Tuning a minibinder against a C-type lectin domain

The target is a C-type lectin domain-containing protein from Strongyloidea nematodes, and the sequence shown may be just one domain of it. The binding site combines strands rich in aromatic side chains with neighbouring loops.

Target sequence: MDTFKNACPDGWLRFKDSCYSKQRQKMDYDTAEQNCYAQGATLFVANSPEEWNVVMKSSTANSWTWVGLVQRQGMPTAKWQAPGAMDVSRLNWLLRPYRSGSNGWSAYSECAANFNTLPSTSSYLYFYPCTLQFASICERNSSFH

Starting binder, 63 residues: MTIEELVELVANQYNLGKKDREELLKKVIKEYKKNGAKFTEEELFDAIHKAVLKVLQKRAKKQ

Predicted complex (target, then binder):
Amino acid sequence: MDTFKNACPDGWLRFKDSCYSKQRQKMDYDTAEQNCYAQGATLFVANSPEEWNVVMKSSTANSWTWVGLVQRQGMPTAKWQAPGAMDVSRLNWLLRPYRSGSNGWSAYSECAANFNTLPSTSSYLYFYPCTLQFASICERNSSFH
Amino acid sequence: MTIEELVELVANQYNLGKKDREELLKKVIKEYKKNGAKFTEEELFDAIHKAVLKVLQKRAKKQ
Repeated sequence: MDTFKNACPDGWLRFKDSCYSKQRQKMDYDTAEQNCYAQGATLFVANSPEEWNVVMKSSTANSWTWVGLVQRQGMPTAKWQAPGAMDVSRLNWLLRPYRSGSNGWSAYSECAANFNTLPSTSSYLYFYPCTLQFASICERNSSFH
Repeated sequence: MTIEELVELVANQYNLGKKDREELLKKVIKEYKKNGAKFTEEELFDAIHKAVLKVLQKRAKKQ
């Protein structure tokens, strides 16, 4: 009997309707994004604090992880690279409360990454130059297969 | 955590060598004294991160 459950590729984490794969190889932001595209995915975009917590708990330990969150010069605030995402002000920024231009942001540091401490008792988000090479997480929709 | 412990924690995140760690600590101690003992732990982490980026930028300019 076939099932109607959503499925993820082998080795991918599932949360609700999405699949996530951590990419341990360090890459700059643009390369990490293209690497996700090559896998039919995009860089991780959190739709809720619950999704953020579940996915980031599985991220590469004691390492920075690129996510699909950037603030380009001239933008009023950080912006998720996909619609329907959670309010950026609710994320676990190093300096709280979040203010545009805080947490390392500058015209030369436009890409956001999260540091996952071990044990996972404290993690924080910060802006870095998009040319730095970090781990990443790819996200795609689950499918019936 | 002490200032030295916080600097070491951040230096580990960037995998800094011994010489860069020493330079980082000097910069952080100088900044801490300049601004007084009013840093929260989060503000101190932010200052340390900024200091690391300056150290790395300085090294990238030297060939």

The binder initially uses Gln13 and Tyr14 on helix 1, and Phe45, Asp46 and His49 on helix 3. All structures and outcomes here are model predictions, and experiments could disagree. Each mutant alters the binder and is compared with the running best, at first the starting design.

1. What does changing aspartate 46 to asparagine do? On helix 3, Asp46 rests against target Leu95 and Tyr126 and hydrogen-bonds to the latter. Prediction: the substitution is deleterious and is dropped. The mutant cannot be placed reliably on the target. Since the size hardly changes, the charged carboxylate may be the better partner for the tyrosine hydroxyl.

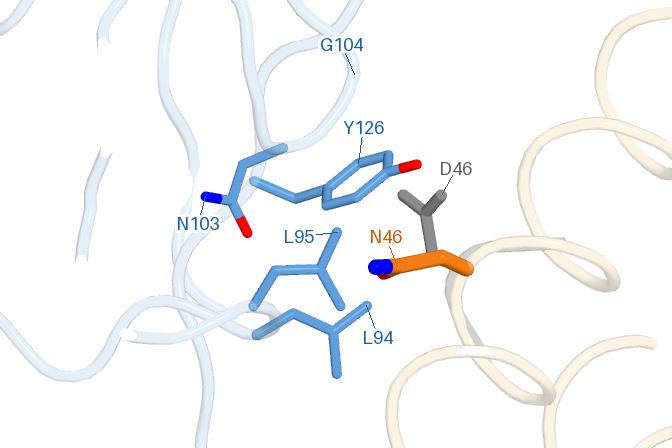
Aspartate 46 to asparagine, laid onto the earlier pose near target Leu95 and Tyr126, with the old side chain gray, the new one orange and target residues blue. These views use one predicted model apiece and draw its polar contacts as dashes; only those that persist from model to model count as bonds in the text.

2. How does histidine 49 to arginine fare? His49, on helix 3, sits among target Trp64, Tyr124, Tyr126 and Tyr128, hydrogen-bonding to Tyr124 and Tyr128. Prediction: it scores below the running best and is discarded. No trustworthy pose emerges. A long, charged chain probably fits this aromatic cluster less well than a compact polar ring.

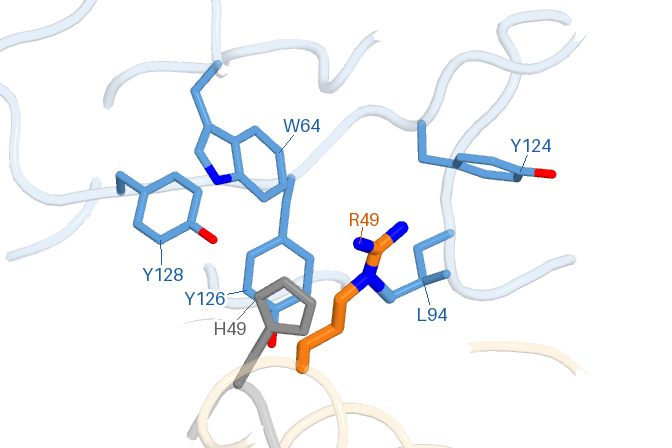
Histidine 49 to arginine among target Trp64, Tyr124, Tyr126 and Tyr128.

3. What follows from glutamine 13 to alanine together with glutamate 42 to tyrosine? Gln13 contacts target Phe115 and hydrogen-bonds to Tyr124, while Glu42, on helix 3, only grazes target Leu94 and Leu95. Prediction: the pair is beneficial and becomes the running best. The binder shifts, bringing Ala13 against target Tyr128 and Phe134, while Tyr42 meets Leu94 and takes over the bond to Tyr124. Binder His49 trades its bond to target Tyr128 for one to Tyr126. A smaller residue 13 may let helix 1 settle closer, but neither substitution can be credited separately.

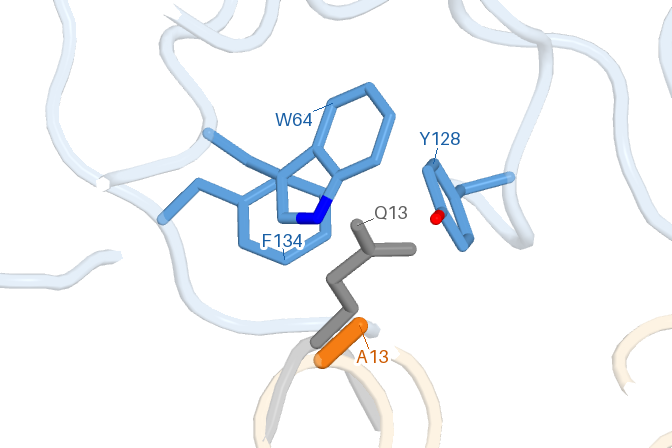
Glutamine 13 to alanine near target Trp64, Tyr128 and Phe134, with the old binder laid onto the new pose.

4. What about tyrosine 42 to arginine? Tyr42 lies against target Leu94 and Tyr124, hydrogen-bonding to the latter. Prediction: a gain, which is carried forward. Arg42 still touches both but now bonds to the backbone of target Trp93 and Leu94. The pose shifts again, and binder His49 recovers its bond to target Tyr128. Arginine's reach and multiple donors likely suit the loop's carbonyls.

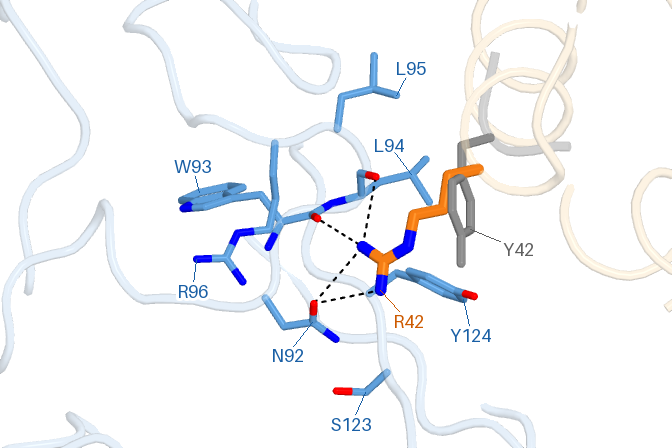
Tyrosine 42 to arginine beside target Trp93, Leu94, Arg96 and Tyr124.

5. What is the effect of histidine 49 to methionine? His49 now contacts target Tyr126 and Tyr128 and hydrogen-bonds to Tyr128. Prediction: a large loss, so histidine stays. Met49 touches both tyrosines and target Trp64 but forms no hydrogen bond. Nonpolar contact apparently cannot replace a polar ring here.

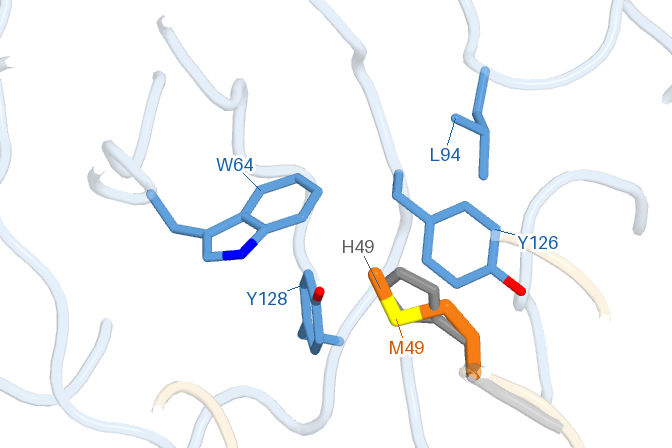
Histidine 49 to methionine near target Trp64, Tyr126 and Tyr128.

6. Where does tyrosine 14 to phenylalanine lead? On helix 1, Tyr14 nestles against target Tyr128, Pro129 and Leu132. Prediction: the mutant scores far below the running best and is set aside. Phe14 keeps Tyr128 and Leu132 but exchanges Pro129 for target Phe134. The hydroxyl may help seat the ring, though Tyr14 shows no hydrogen bond to the target in this pose, so the contacts hardly explain so large an effect.

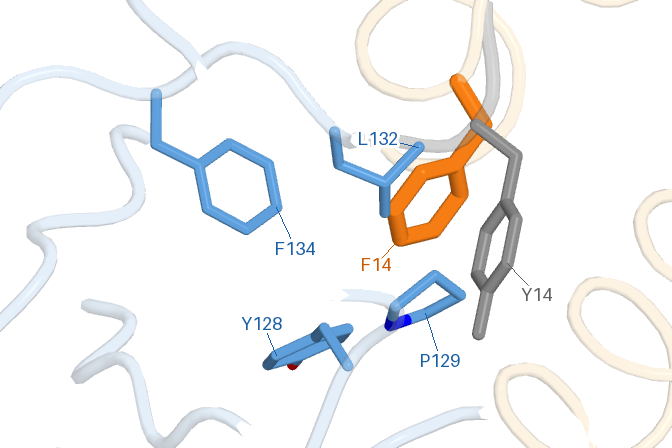
Tyrosine 14 to phenylalanine near target Tyr128, Pro129, Leu132 and Phe134.

7. And tyrosine 14 to arginine? The tyrosine again starts out against target Tyr128, Pro129 and Leu132. Prediction: this is expected to hurt badly and is not kept. The model finds no dependable placement for the binder. A flexible cation is probably a poor substitute for a ring on this largely nonpolar patch.

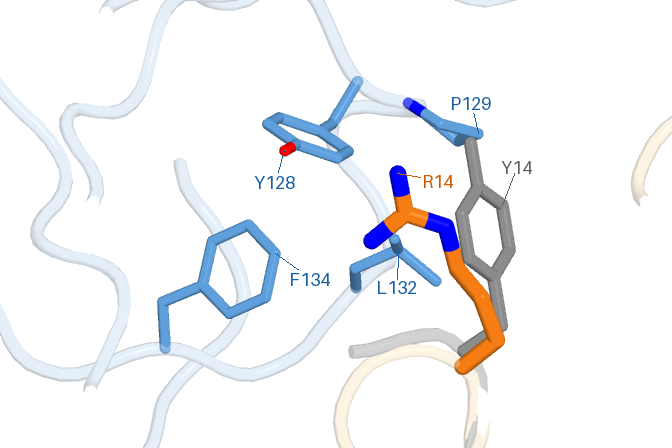
Tyrosine 14 to arginine, laid onto the earlier pose near target Tyr128, Pro129 and Leu132.

8. What happens with valine 10 to glutamate? Val10, on helix 1, makes only glancing contact with target Trp64. Prediction: it strongly destabilizes the complex, and valine remains. Glu10 touches and hydrogen-bonds to target Tyr128, while binder His49 loses its bond to that tyrosine. Glutamate may compete with the histidine, and partly burying its charge could add to the cost.

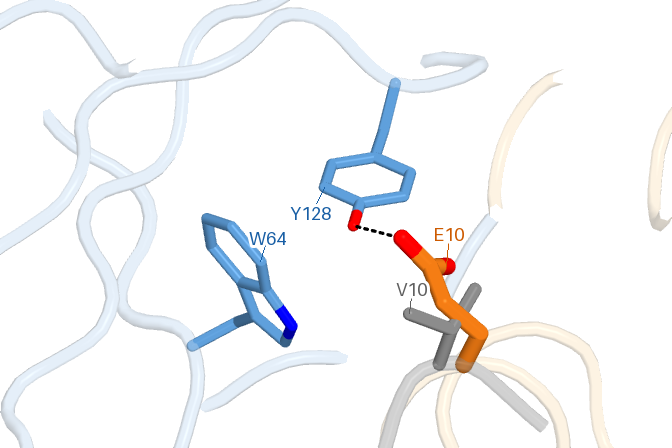
Valine 10 to glutamate beside target Trp64 and Tyr128.

9. How does histidine 49 to phenylalanine compare? His49 lies against target Tyr126 and Tyr128, with a hydrogen bond to the second. Prediction: a loss, leaving the running best unchanged. Phe49 touches both, plus target Trp64 and Leu94, but cannot make that bond. It does less harm than methionine, suggesting that a ring offers part of what histidine supplies.

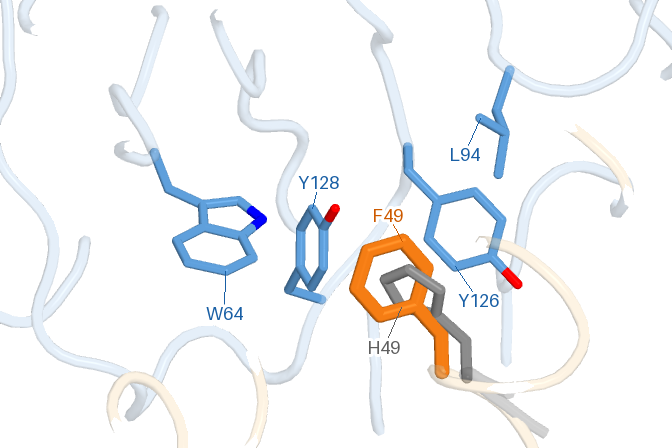
Histidine 49 to phenylalanine among target Trp64, Leu94, Tyr126 and Tyr128.

10. What comes of leucine 9 to isoleucine? Leu9, on helix 1, leans on target Phe115. Prediction: the substitution is expected to help and joins the running best. Ile9 reaches target Trp64 as well as Phe115. Binder Ala13 also regains target Tyr128, and binder Glu41 bonds to target Tyr124. Branching nearer the backbone seems to fit the two aromatic rings better.

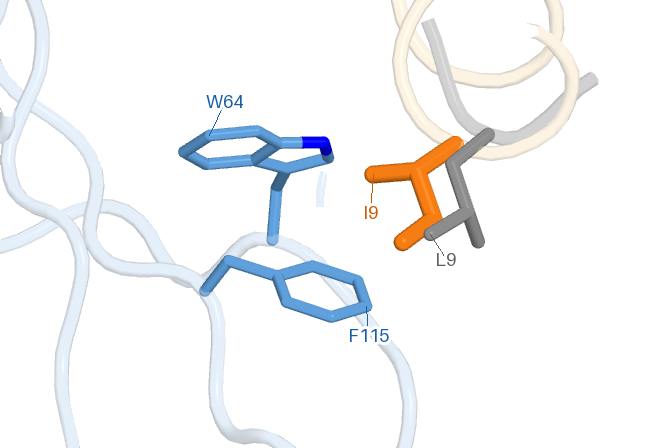
Leucine 9 to isoleucine beside target Trp64 and Phe115.

11. What does phenylalanine 45 to histidine do? Phe45, on helix 3, sits against target Trp64, Leu94 and Tyr124. Prediction: strongly deleterious, so it is dropped. The binder adopts a different pose, with His45 touching target Gly104 and bonding to its backbone. The smaller, polar ring probably cannot hold the original hydrophobic patch.

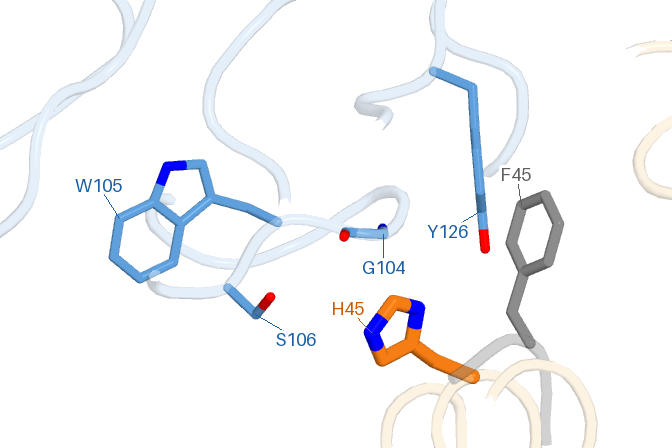
Phenylalanine 45 to histidine near target Gly104 and Tyr126, with the old binder laid onto the new pose.

12. How do isoleucine 9 to tyrosine and tyrosine 14 to phenylalanine fare together? Ile9 contacts target Trp64 and Phe115, and Tyr14 contacts target Tyr128, Pro129 and Leu132. Prediction: a large loss, and neither is kept. In a shifted pose, Tyr9 meets target Asn62 and Trp64 but leaves Phe115, while Phe14 retains only Leu132. Bulk at position 9 may displace helix 1, but Phe14 has already fared badly alone and could account for the loss.

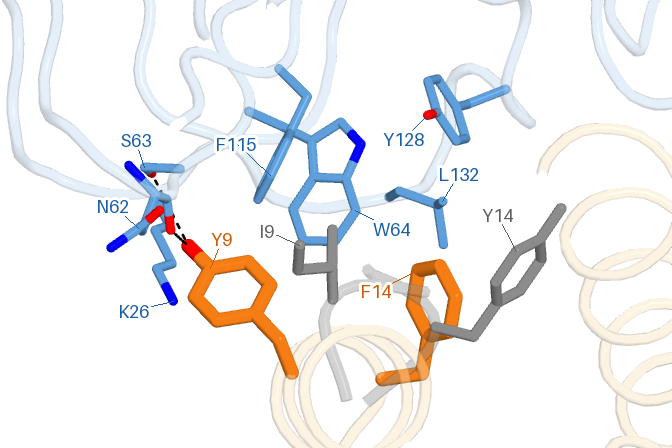
Isoleucine 9 to tyrosine and tyrosine 14 to phenylalanine near target Asn62, Trp64, Phe115, Tyr128 and Leu132.

13. What about tyrosine 14 to phenylalanine alone, now with Ile9 in place? Tyr14 still touches target Tyr128, Pro129 and Leu132. Prediction: the mutant scores far below the running best, and tyrosine stays. Phe14 contacts target Trp64, Tyr128, Leu132 and Phe134 but again misses Pro129. The ring's exact position may matter more than how many neighbours it has.

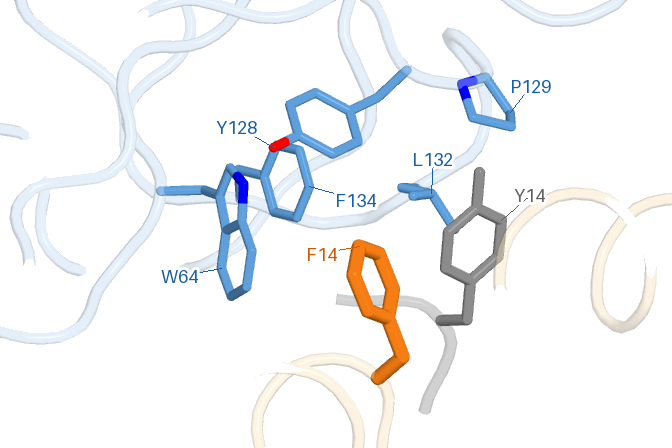
Tyrosine 14 to phenylalanine among target Trp64, Tyr128, Pro129, Leu132 and Phe134.

14. What is the effect of valine 52 to alanine? Val52, on helix 3, has no lasting contact with the target. Prediction: it stabilizes the complex and is carried forward. Ala52 also stays clear, but binder Asn12 now meets target Trp64, and binder His49 touches and bonds to target Tyr124, which binder Glu41 and Arg42 release. The effect looks indirect, perhaps through alanine's preference for helices or altered packing within the binder.

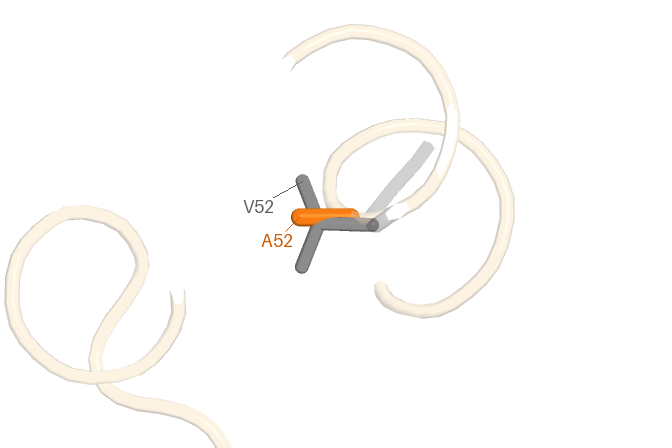
Valine 52 to alanine, with no target residue near enough to be drawn.

15. What follows from tyrosine 14 to arginine with glutamate 43 to tyrosine? Tyr14 rests on target Tyr128, Pro129 and Leu132, while Glu43, on helix 3, just brushes target Leu95. Prediction: the pair is deleterious and is discarded. Arg14 keeps only Tyr128, Tyr43 remains peripheral, and binder His49 loses target Tyr124. Arginine is the likelier cause, given its earlier result, though this mutant does not separate the two.

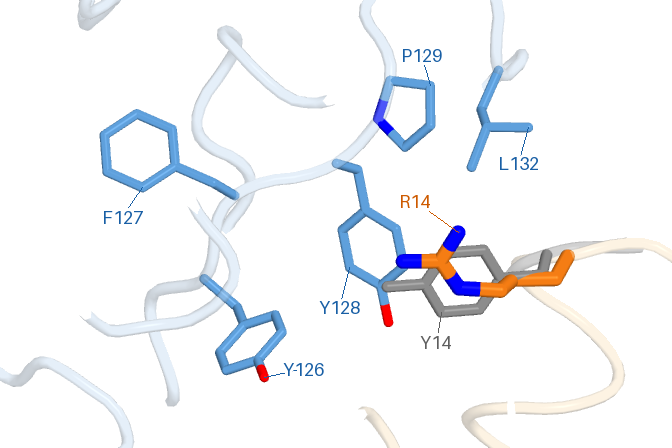
Tyrosine 14 to arginine near target Tyr128, Pro129 and Leu132.

16. Where does lysine 50 to alanine lead? Lys50, on helix 3, only skims target Tyr126. Prediction: neutral, so the running best stands. Ala50 is just as marginal a contact, suggesting that lysine's length and charge add little.

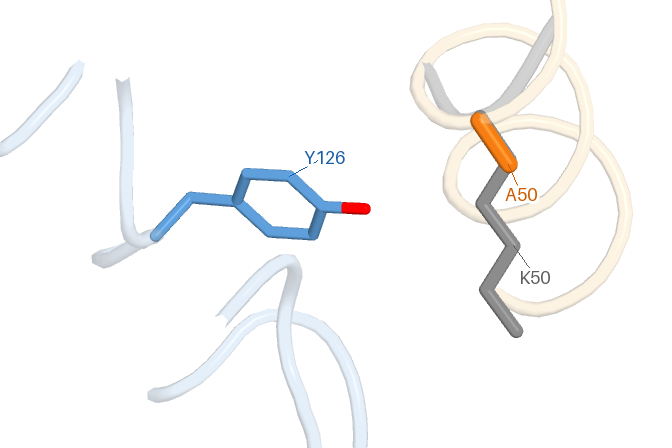
Lysine 50 to alanine near target Tyr126.

17. And lysine 50 to isoleucine? The lysine has the same faint contact with target Tyr126. Prediction: about level with the running best, and not adopted. Ile50 gets no better grip on the ring, so the position probably lies too far out for hydrophobic bulk to matter.

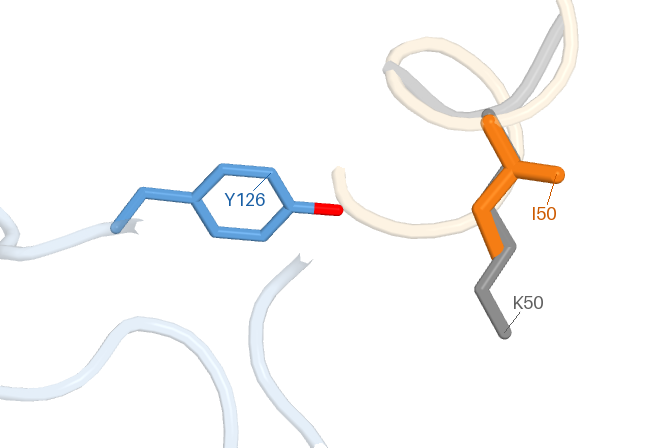
Lysine 50 to isoleucine near target Tyr126.

18. What happens with asparagine 12 to aspartate plus leucine 53 to phenylalanine? Asn12, on helix 1, contacts target Trp64, and Leu53, on helix 3, grazes target Ser109 and Pro129. Prediction: the pair is neutral and is not kept. Asp12 holds on to Trp64, and Phe53 settles against target Tyr108 and Pro129. The added contact may be worth little, or the two substitutions may offset each other.

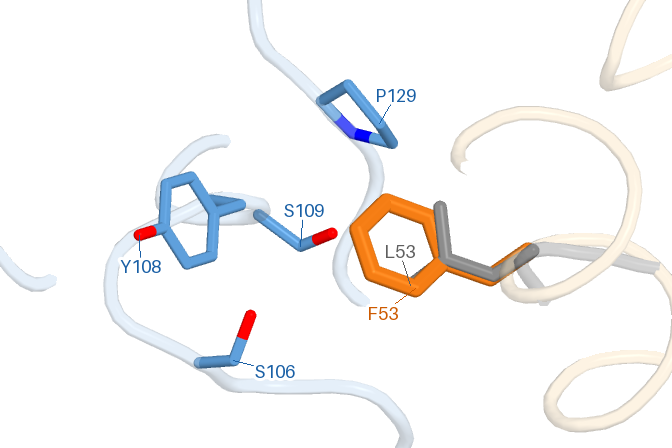
Leucine 53 to phenylalanine near target Tyr108, Ser109 and Pro129.

The best design overall is mutant 14, which scores far above the start and has a confidently modelled interface. It carries leucine 9 to isoleucine, glutamine 13 to alanine, glutamate 42 to arginine (by way of tyrosine) and valine 52 to alanine.

Final binder: MTIEELVEIVANAYNLGKKDREELLKKVIKEYKKNGAKFTERELFDAIHKAALKVLQKRAKKQ

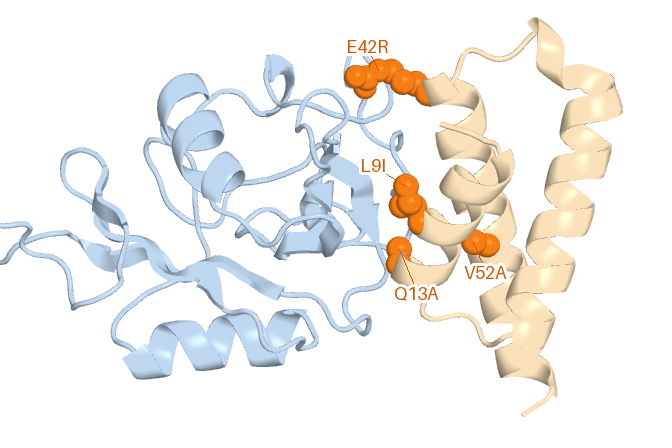
The whole final complex, with the target pale blue, the binder pale orange and side chains that differ from the start as orange spheres.

What does this target want from a binder? On helix 1, the predictions favor isoleucine at 9 against target Trp64 and Phe115, and tyrosine at 14 against target Tyr128, Pro129 and Leu132. A small alanine at 13 fits against target Trp64 and Tyr128, though it is never tested alone.

On helix 3, they favor arginine at 42 for the backbone of target Trp93 and Leu94, despite the like charge of nearby target Arg96. They also favor hydrophobic phenylalanine at 45 against target Leu94 and Tyr124, aspartate at 46 bonding to target Tyr126, and histidine at 49 bonding to target Tyr124 and Tyr128. Alanine is preferred to valine at 52, away from the target, while position 50 tolerates both replacements tried.

The predictions argue against glutamate at 10, phenylalanine or arginine at 14, histidine at 45, asparagine at 46, and arginine, methionine or phenylalanine at 49. On this aromatic surface they favor well-fitted rings and well-placed hydrogen bonds over simply touching more residues.